# Nanobody design against Methylobacterium formate dehydrogenase

Target, formate dehydrogenase from Methylobacterium (possibly a single domain): MSEPPADAETFLAATDTIAALRSDLSPLEAGLLAGLSLKLAADTRSFARVFALEHALVLRALEILVDLGLLATTARNARTQRCHYEATEEGQMLLRALRSEAAREHSRNS

Starting nanobody, numbered sequentially along the chain: QVQLQESGGGLVQPGGSLRLSCAASGTILSRYSTGWYRQAPGKERELVASINRRDGITYAESVEGRFTISRDNVKNTLYLQMNSLKPEDTAMYYCRDNKHRSWGQGTQVTVSS

Predicted starting complex, target first:
Amino acid sequence: MSEPPADAETFLAATDTIAALRSDLSPLEAGLLAGLSLKLAADTRSFARVFALEHALVLRALEILVDLGLLATTARNARTQRCHYEATEEGQMLLRALRSEAAREHSRNS
Amino acid sequence: QVQLQESGGGLVQPGGSLRLSCAASGTILSRYSTGWYRQAPGKERELVASINRRDGITYAESVEGRFTISRDNVKNTLYLQMNSLKPEDTAMYYCRDNKHRSWGQGTQVTVSS
Repeated sequence: MSEPPADAETFLAATDTIAALRSDLSPLEAGLLAGLSLKLAADTRSFARVFALEHALVLRALEILVDLGLLATTARNARTQRCHYEATEEGQMLLRALRSEAAREHSRNS
Repeated sequence: QVQLQESGGGLVQPGGSLRLSCAASGTILSRYSTGWYRQAPGKERELVASINRRDGITYAESVEGRFTISRDNVKNTLYLQMNSLKPEDTAMYYCRDNKHRSWGQGTQVTVSS
């Protein structure tokens, strides 16, 4: 039922699924969405720390996802530049598709 | 000021097809995320299909494989080709410019035997 704590394999599988559903996204952009879906991170600093990435790269990816209409920023810390984000309605549709595809794969393998 | 004009709705039999159009002014559809929404009586308005500036497309699961969203950037017009229509697709259909949160007046689609 519940996923185990997210590890690299689980995160990479989710990222790959999103990339297959949305070929217009870069791997980092798909990764931000996967991390949100798996509840690993909902702000840029946490994502950068968990996945050992430069914060500036994560900020750039977030800006692109906001511009594409998949995420929205909910808060911004001017001192640390940390941005909090959530999925838009379009983003939630993609994340539901991710969860459906993961459930289908699990069922097929059992 | 953003203006969105939907057209192309009508009454069709199950299995039929319709093509909706949304002519836009006051915005450039190719710059932002835009999409089609629908609202059946007594239900909340729901996203049906969207297209973003990288031509990334999202469909609601209930319409995937049957509906096709497209955009004509020269005419600044959004389209929704609806095939294999079902009674469940009956609703008022709206286009939306997500940047400006603007809606059109809607066009009615009724699928009835």

All structures and outcomes here are computed predictions rather than measurements.

## CDR1 and CDR2 opposite the target's acidic residues

Round 1 mutates the binder with R53F, and predicted binding is diminished. In the starting design, R53 of CDR2 forms a salt bridge with D67 on a target helix. Phenylalanine cannot pair with that charge, which may explain the loss, but the variant has no reliable docking position from which to read new contacts.

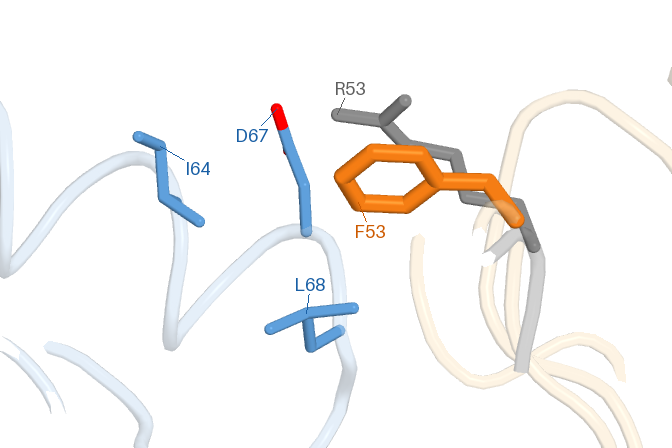
R53F near the target's I64, D67 and L68, with the old side chain gray, the new one orange and target residues blue. These views use one predicted model apiece and draw its polar contacts as dashes; the discussion ignores those that don't recur across predictions.

In terms of predicted binding, round 2's S33L/S50N/R53G is a step backward from the parent sequence. Binder S33 in CDR1 and S50 in CDR2 both hydrogen bond to the target's E90. The variant replaces both hydroxyls, removes the salt bridge to target D67, and cannot be placed with confidence. Any of the mutations could be responsible.

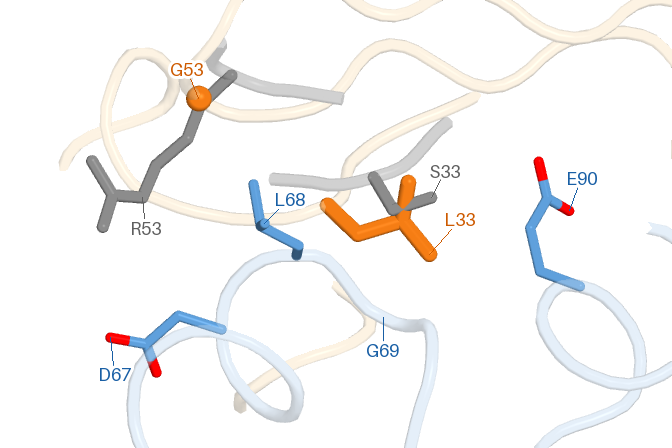
S33L and R53G with the target's D67, L68, G69 and E90.

Round 3's N52D/R54N/Y59L is predicted to be a weaker binder than the parent sequence. Binder N52 hydrogen bonds to target D24 and rests against L68, while binder R54 forms a salt bridge with target E29. Binder Y59 only grazes target M93. Adding a negative charge and removing a positive one plausibly suits this acidic patch poorly, though the variant's placement is uncertain.

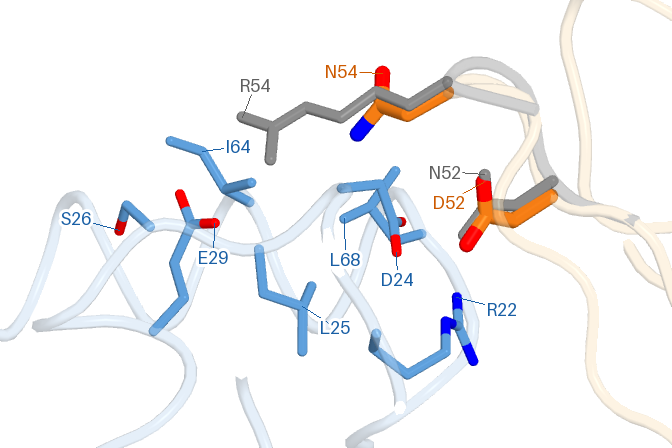
N52D and R54N laid onto the earlier design's pose, near the target's D24, E29 and L68.

With S50K/R54Y in round 4, binding is expected to decrease relative to the parent sequence. Lysine could in principle pair with the target's E90, but it is much longer than the serine that bonds there. Tyrosine gives up the binder's charge opposite target E29. No dependable complex emerges to separate these effects.

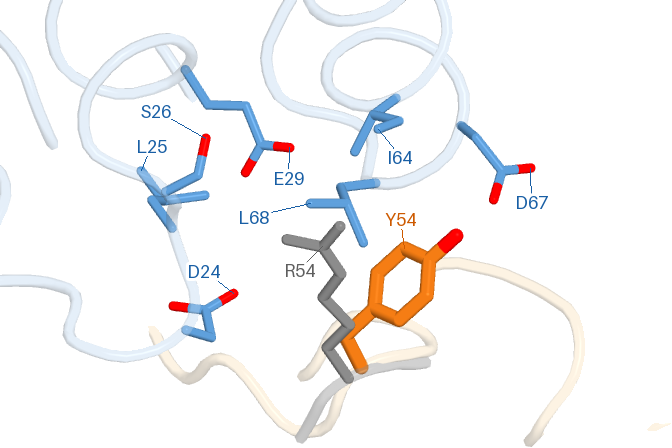
R54Y laid onto the earlier design's pose, near the target's D24, E29 and L68.

When S33A/R53F is modeled in round 5, the complex is destabilized. The binder loses both the hydroxyl that bonds to target E90 and the arginine that pairs with target D67, and its position is unresolved. R53F already lowers predicted binding alone, so this says little about alanine.

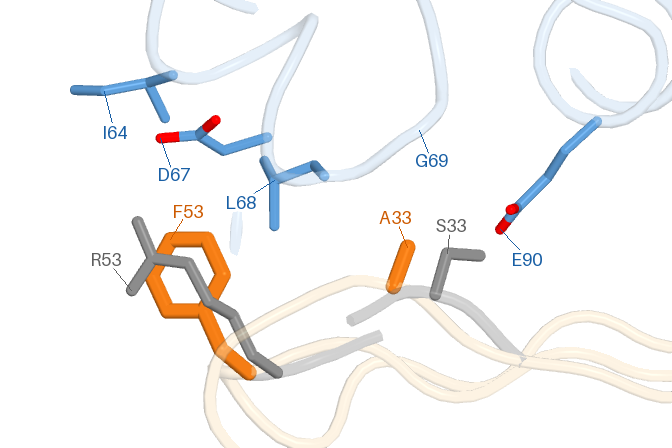
S33A and R53F with the target's D67, L68 and E90.

Round 6 brings S33M/N52T/R53I: predicted binding deteriorates versus the parent sequence. The replaced binder residues make polar contacts with the target's E90, D24 and D67, respectively. Methionine and isoleucine are hydrophobic, and threonine has less reach than asparagine. The lost polar contacts are a possible cause, but the new arrangement is unclear.

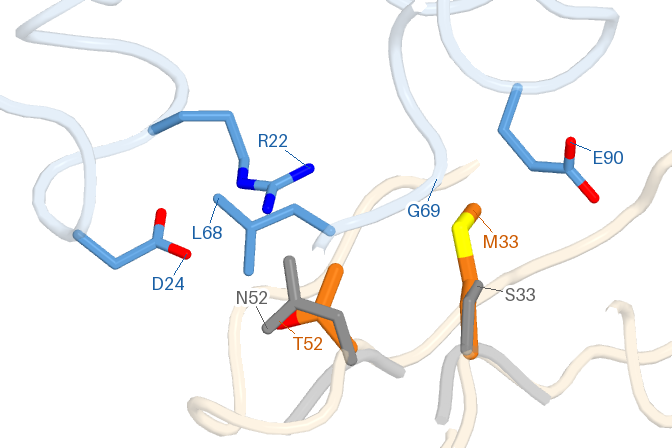
S33M and N52T with the target's D24, L68 and E90.

Round 7 tests R54Y alone, and predicted binding drops, with no settled pose. Besides its salt bridge to target E29, binder R54 hydrogen bonds to the backbone of target D24 and lies against D24 and L68. Tyrosine offers bulk, but probably cannot replace a flexible side chain with a charged, hydrogen-donating tip.

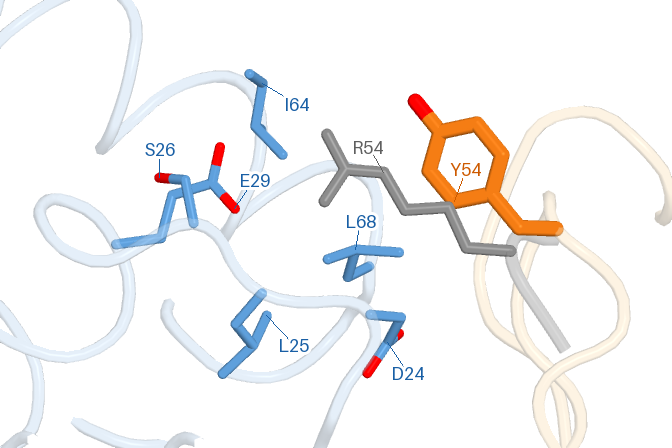
R54Y with the target's D24, L25, S26, E29, I64 and L68.

For predicted binding, round 8's N52G/N98Y is a setback relative to the parent sequence. Glycine removes the amide that bonds to target D24 and touches L68, whereas binder N98 in CDR3 has no consistent target contact to lose. That makes N52G the likelier cause, although it is not isolated and the variant docks unreliably.

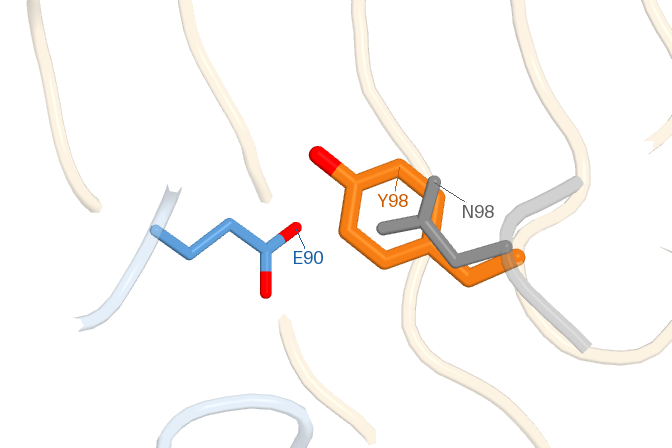
N98Y laid onto the earlier design's pose, with the target's E90.

## CDR2 near the target's M93 and L21–D24 stretch

Round 9's Y59L is predicted to bind more strongly than the parent sequence. Both tyrosine and leucine make only glancing contact with target M93, so the contacts do not explain the gain. Y59L is carried forward, and its result here suggests that the other mutations drive the loss in round 3.

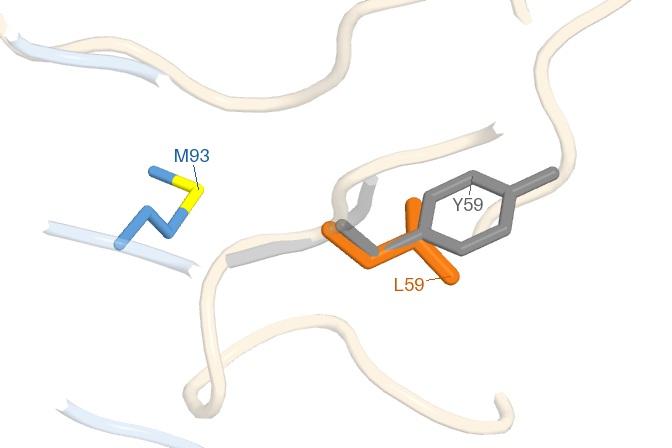
Y59L beside the target's M93.

With R53F/G56Y in round 10, binding is expected to increase relative to the parent sequence. Binder G56 only brushes the target's R22 and D24, whereas Y56 lies against both and hydrogen bonds to the backbone of target L21. Binder F53 gives up the salt bridge but sits against target D67 and L68.

Contacts also shift elsewhere. Binder Y32 now touches target D67, and binder S33 trades its bond with E90 for a backbone-to-backbone hydrogen bond with D67 and a bond to the L68 backbone. Binder T58 loses its hydrogen bond to target R22. Since R53F alone is unfavorable in round 1, the tyrosine may be what makes the difference, though the background has changed too. Both mutations join the parent sequence.

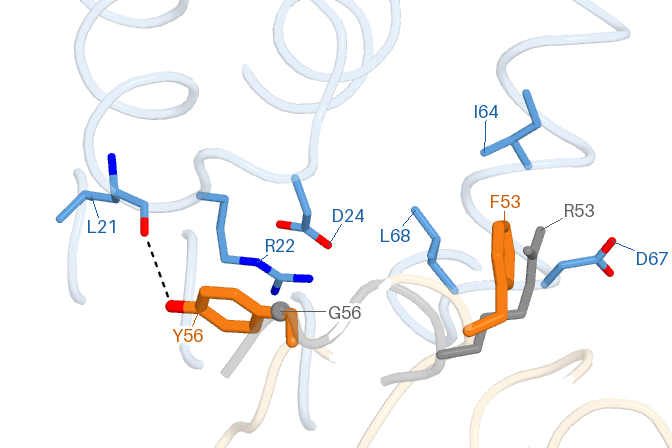
R53F and G56Y with the target's L21, R22, D24, D67 and L68.

When Y56Q is modeled in round 11, the complex is strongly destabilized and the binder's placement becomes uncertain. Glutamine can donate a hydrogen bond, but it has no ring to lay against the target's R22 and D24. This single mutation suggests that tyrosine's shape and reach matter, and that polarity alone is insufficient.

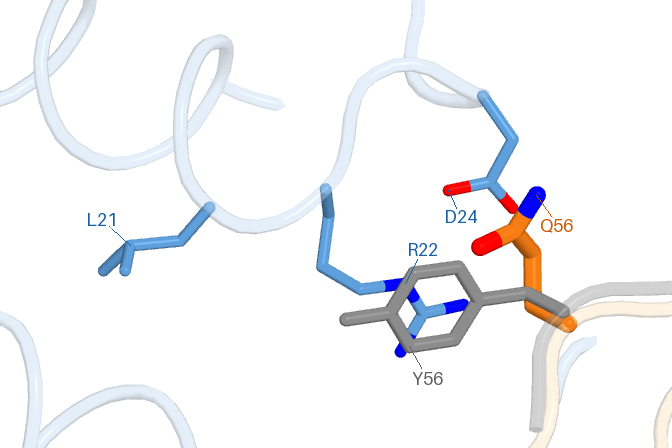
Y56Q with the target's L21, R22 and D24.

## CDR1 and CDR2 around the target's D67 and L68

Round 12 brings S33T: predicted binding deteriorates sharply versus the parent sequence. Binder S33 sits close against the end of a target helix, bonding to the backbones of D67 and L68. Threonine keeps the hydroxyl but adds a methyl branch next to the main chain. That branch may disrupt the close approach, although no trustworthy pose is available to show it.

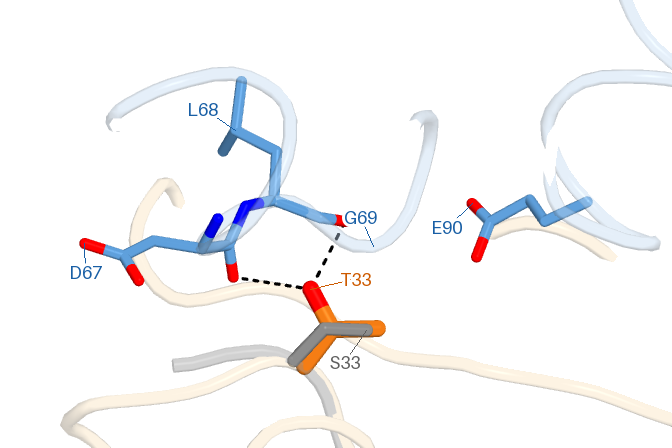
S33T with the target's D67, L68, G69 and E90.

Round 13 introduces R31K/I57A, and predicted binding is enhanced. In the binder's CDR1, R31 has no persistent target contact, and K31 only skims target D67. Binder position 57 in CDR2 makes no stable contact with either side chain. The contacts offer little explanation, and both mutations are kept without either being singled out.

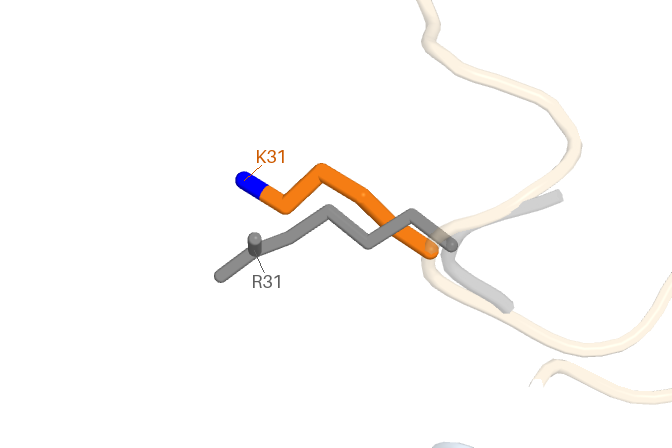
R31K, with no target residue close enough to be drawn.

In terms of predicted binding, round 14's F53L/R54I is a large step backward from the parent sequence. Leucine puts a smaller hydrophobic group where the binder's ring meets target D67 and L68. Isoleucine can form neither the salt bridge to target E29 nor the side-chain bond to the D24 backbone. The variant cannot be docked convincingly, which echoes round 7, though F53L may contribute.

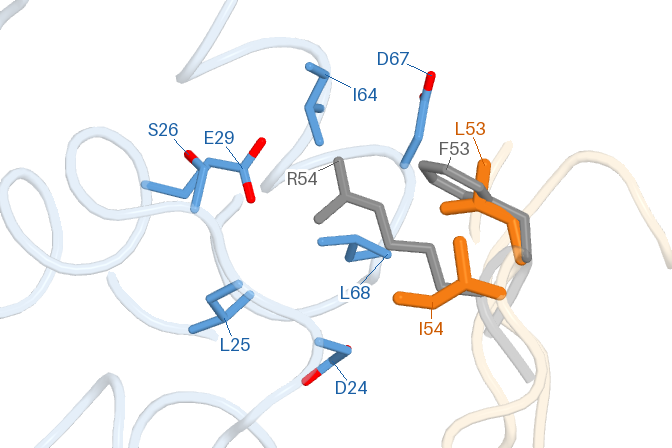
F53L and R54I laid onto the earlier design's pose, near the target's D24, E29, D67 and L68.

Round 15's Y32S/F53M is predicted to be a weaker binder than the parent sequence. Methionine still contacts target D67 and L68, but serine hardly reaches D67, which binder Y32 leans against. A salt bridge that the parent sequence makes from K99 in CDR3 to target D67 also disappears. Thinner coverage of D67 is a reasonable explanation, with neither mutation isolated.

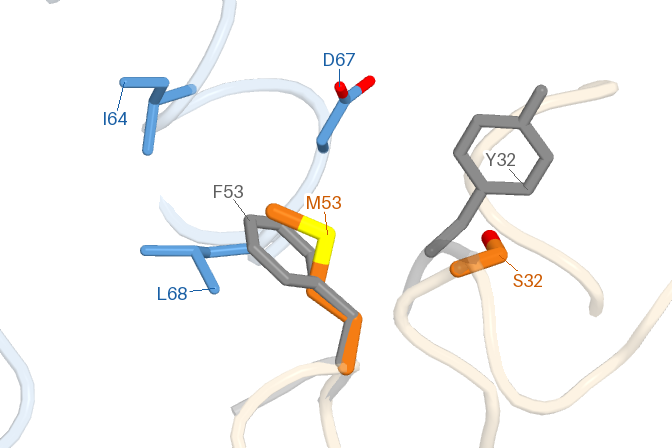
Y32S and F53M with the target's I64, D67 and L68.

With R54L/Y56N in round 16, binding is expected to fall far below that of the parent sequence. Leucine removes the charge facing target E29, and asparagine is probably too short to cover target R22 and D24 while reaching the L21 backbone. The pose is undetermined, and both positions have already proved sensitive to single mutations.

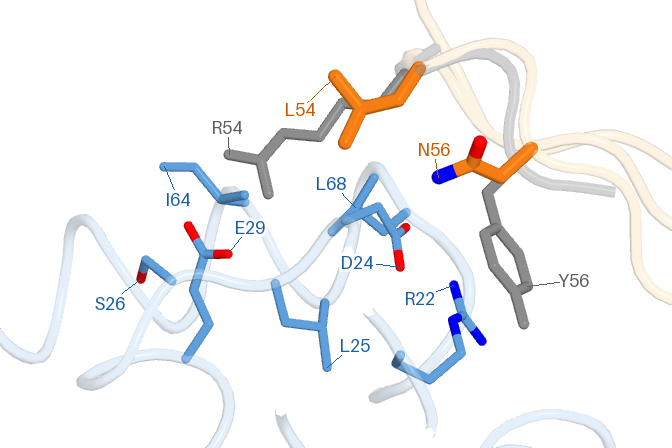
R54L and Y56N laid onto the earlier design's pose, near the target's R22, D24, E29 and L68.

When K31R/Y56G is modeled in round 17, the complex is greatly destabilized and has no well-defined geometry. Both mutations restore starting residues. Binder K31 has only marginal contact with target D67, whereas glycine removes the whole side chain that engages target L21, R22 and D24. Together with round 11, this points to the missing tyrosine as the likelier cause.

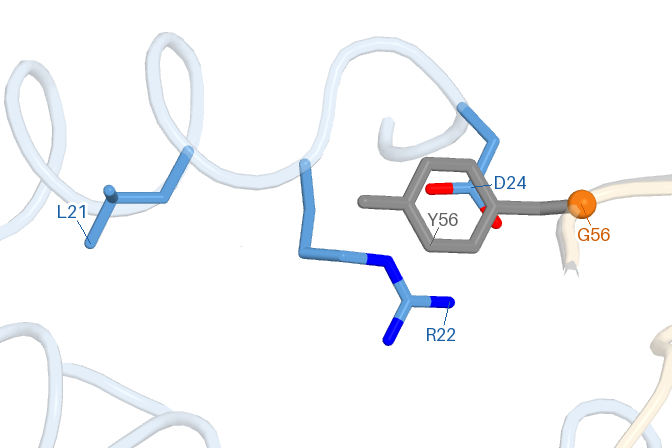
Y56G laid onto the earlier design's pose, near the target's L21, R22 and D24.

## CDR1 and CDR3 at the end of the target's D67 helix

Round 18 brings I28T/S33A/K99R: predicted binding improves over the parent sequence. Binder A33 loses serine's bond to the target's L68 backbone, but still touches L68 and keeps the backbone-to-backbone bond with D67, so the hydroxyl appears dispensable. Binder R99 maintains the salt bridge to target D67, and binder T58 gains contact with target M93. Position 28 in CDR1 has no regular target contact before or after. All three mutations are carried forward, and the credit cannot be divided among them.

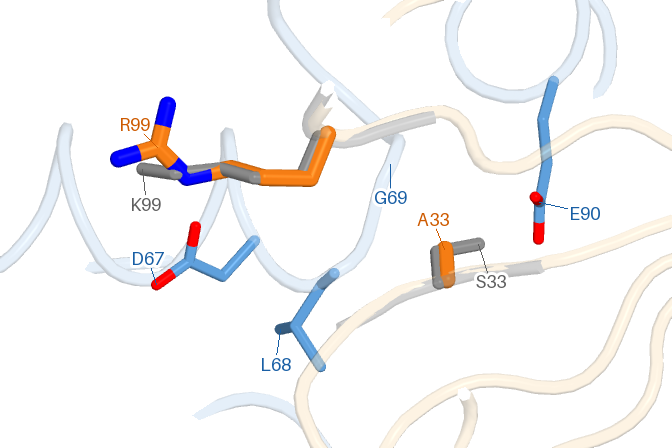
S33A and K99R with the target's D67, L68, G69 and E90.

Round 19 tests A33H, and predicted binding is diminished. Histidine contacts the target's L68 and G69 and hydrogen bonds to E90, but the backbone bond with D67 is lost. Binder Y32 also stops touching target D67, and framework residue L47 no longer rests against target E89. The larger side chain seems to gain its new contacts at the cost of a close fit nearby, and A33 stays.

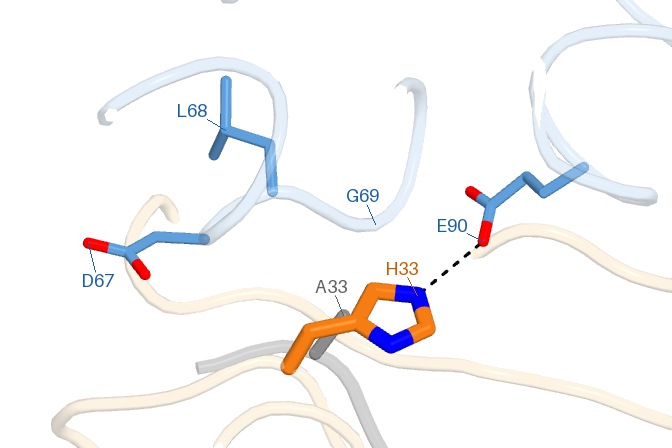
A33H with the target's D67, L68, G69 and E90.

## The resulting interface

The best design comes from round 18 and carries I28T/R31K/S33A/R53F/G56Y/I57A/Y59L/K99R. It is predicted to bind far better than the starting nanobody, with moderate confidence in the modeled interface.

Final sequence: QVQLQESGGGLVQPGGSLRLSCAASGTTLSKYATGWYRQAPGKERELVASINFRDYATLAESVEGRFTISRDNVKNTLYLQMNSLKPEDTAMYYCRDNRHRSWGQGTQVTVSS

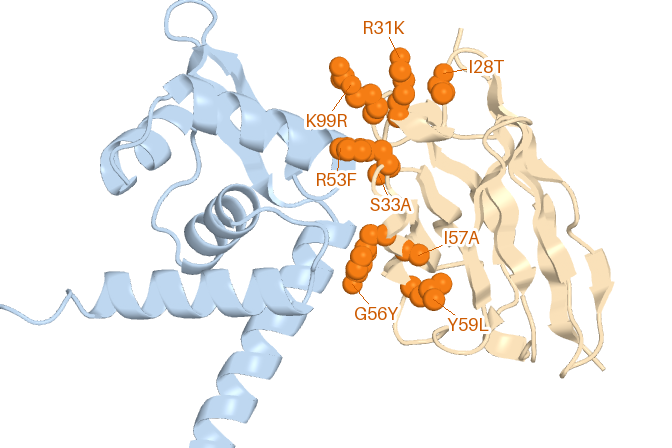
The whole final complex, with the target pale blue, the binder pale orange and side chains that differ from the start shown as orange spheres.

## What the predictions favor for this target

Along the target's L21–E29 stretch, the predictions favor a tyrosine at binder position 56, covering R22 and D24 and bonding to the L21 backbone. They also favor arginine at 54, pairing with target E29 and bonding to the D24 backbone. Binder N52 adds a neutral amide that bonds to target D24, though it is only ever changed alongside other residues.

Around target D67 and L68, the preferred arrangement is a small, unbranched residue at binder position 33, alanine or serine, with its backbone bonded to D67. Aromatic side chains at 32 and 53 and a positive one at 99 surround it, although F53 is favored only in designs that also have Y56 and L59. On the target helix bearing E89, E90 and M93, the binder retains L47 for packing and a backbone bond to E89, and the hydroxyls of S50 and T58 for bonds to E90.

The predictions argue against replacing binder R54 with an uncharged residue, shrinking Y56, or adding branching or bulk at position 33. They also disfavor stripping polar contacts from this acidic surface without supplying a close fit in their place.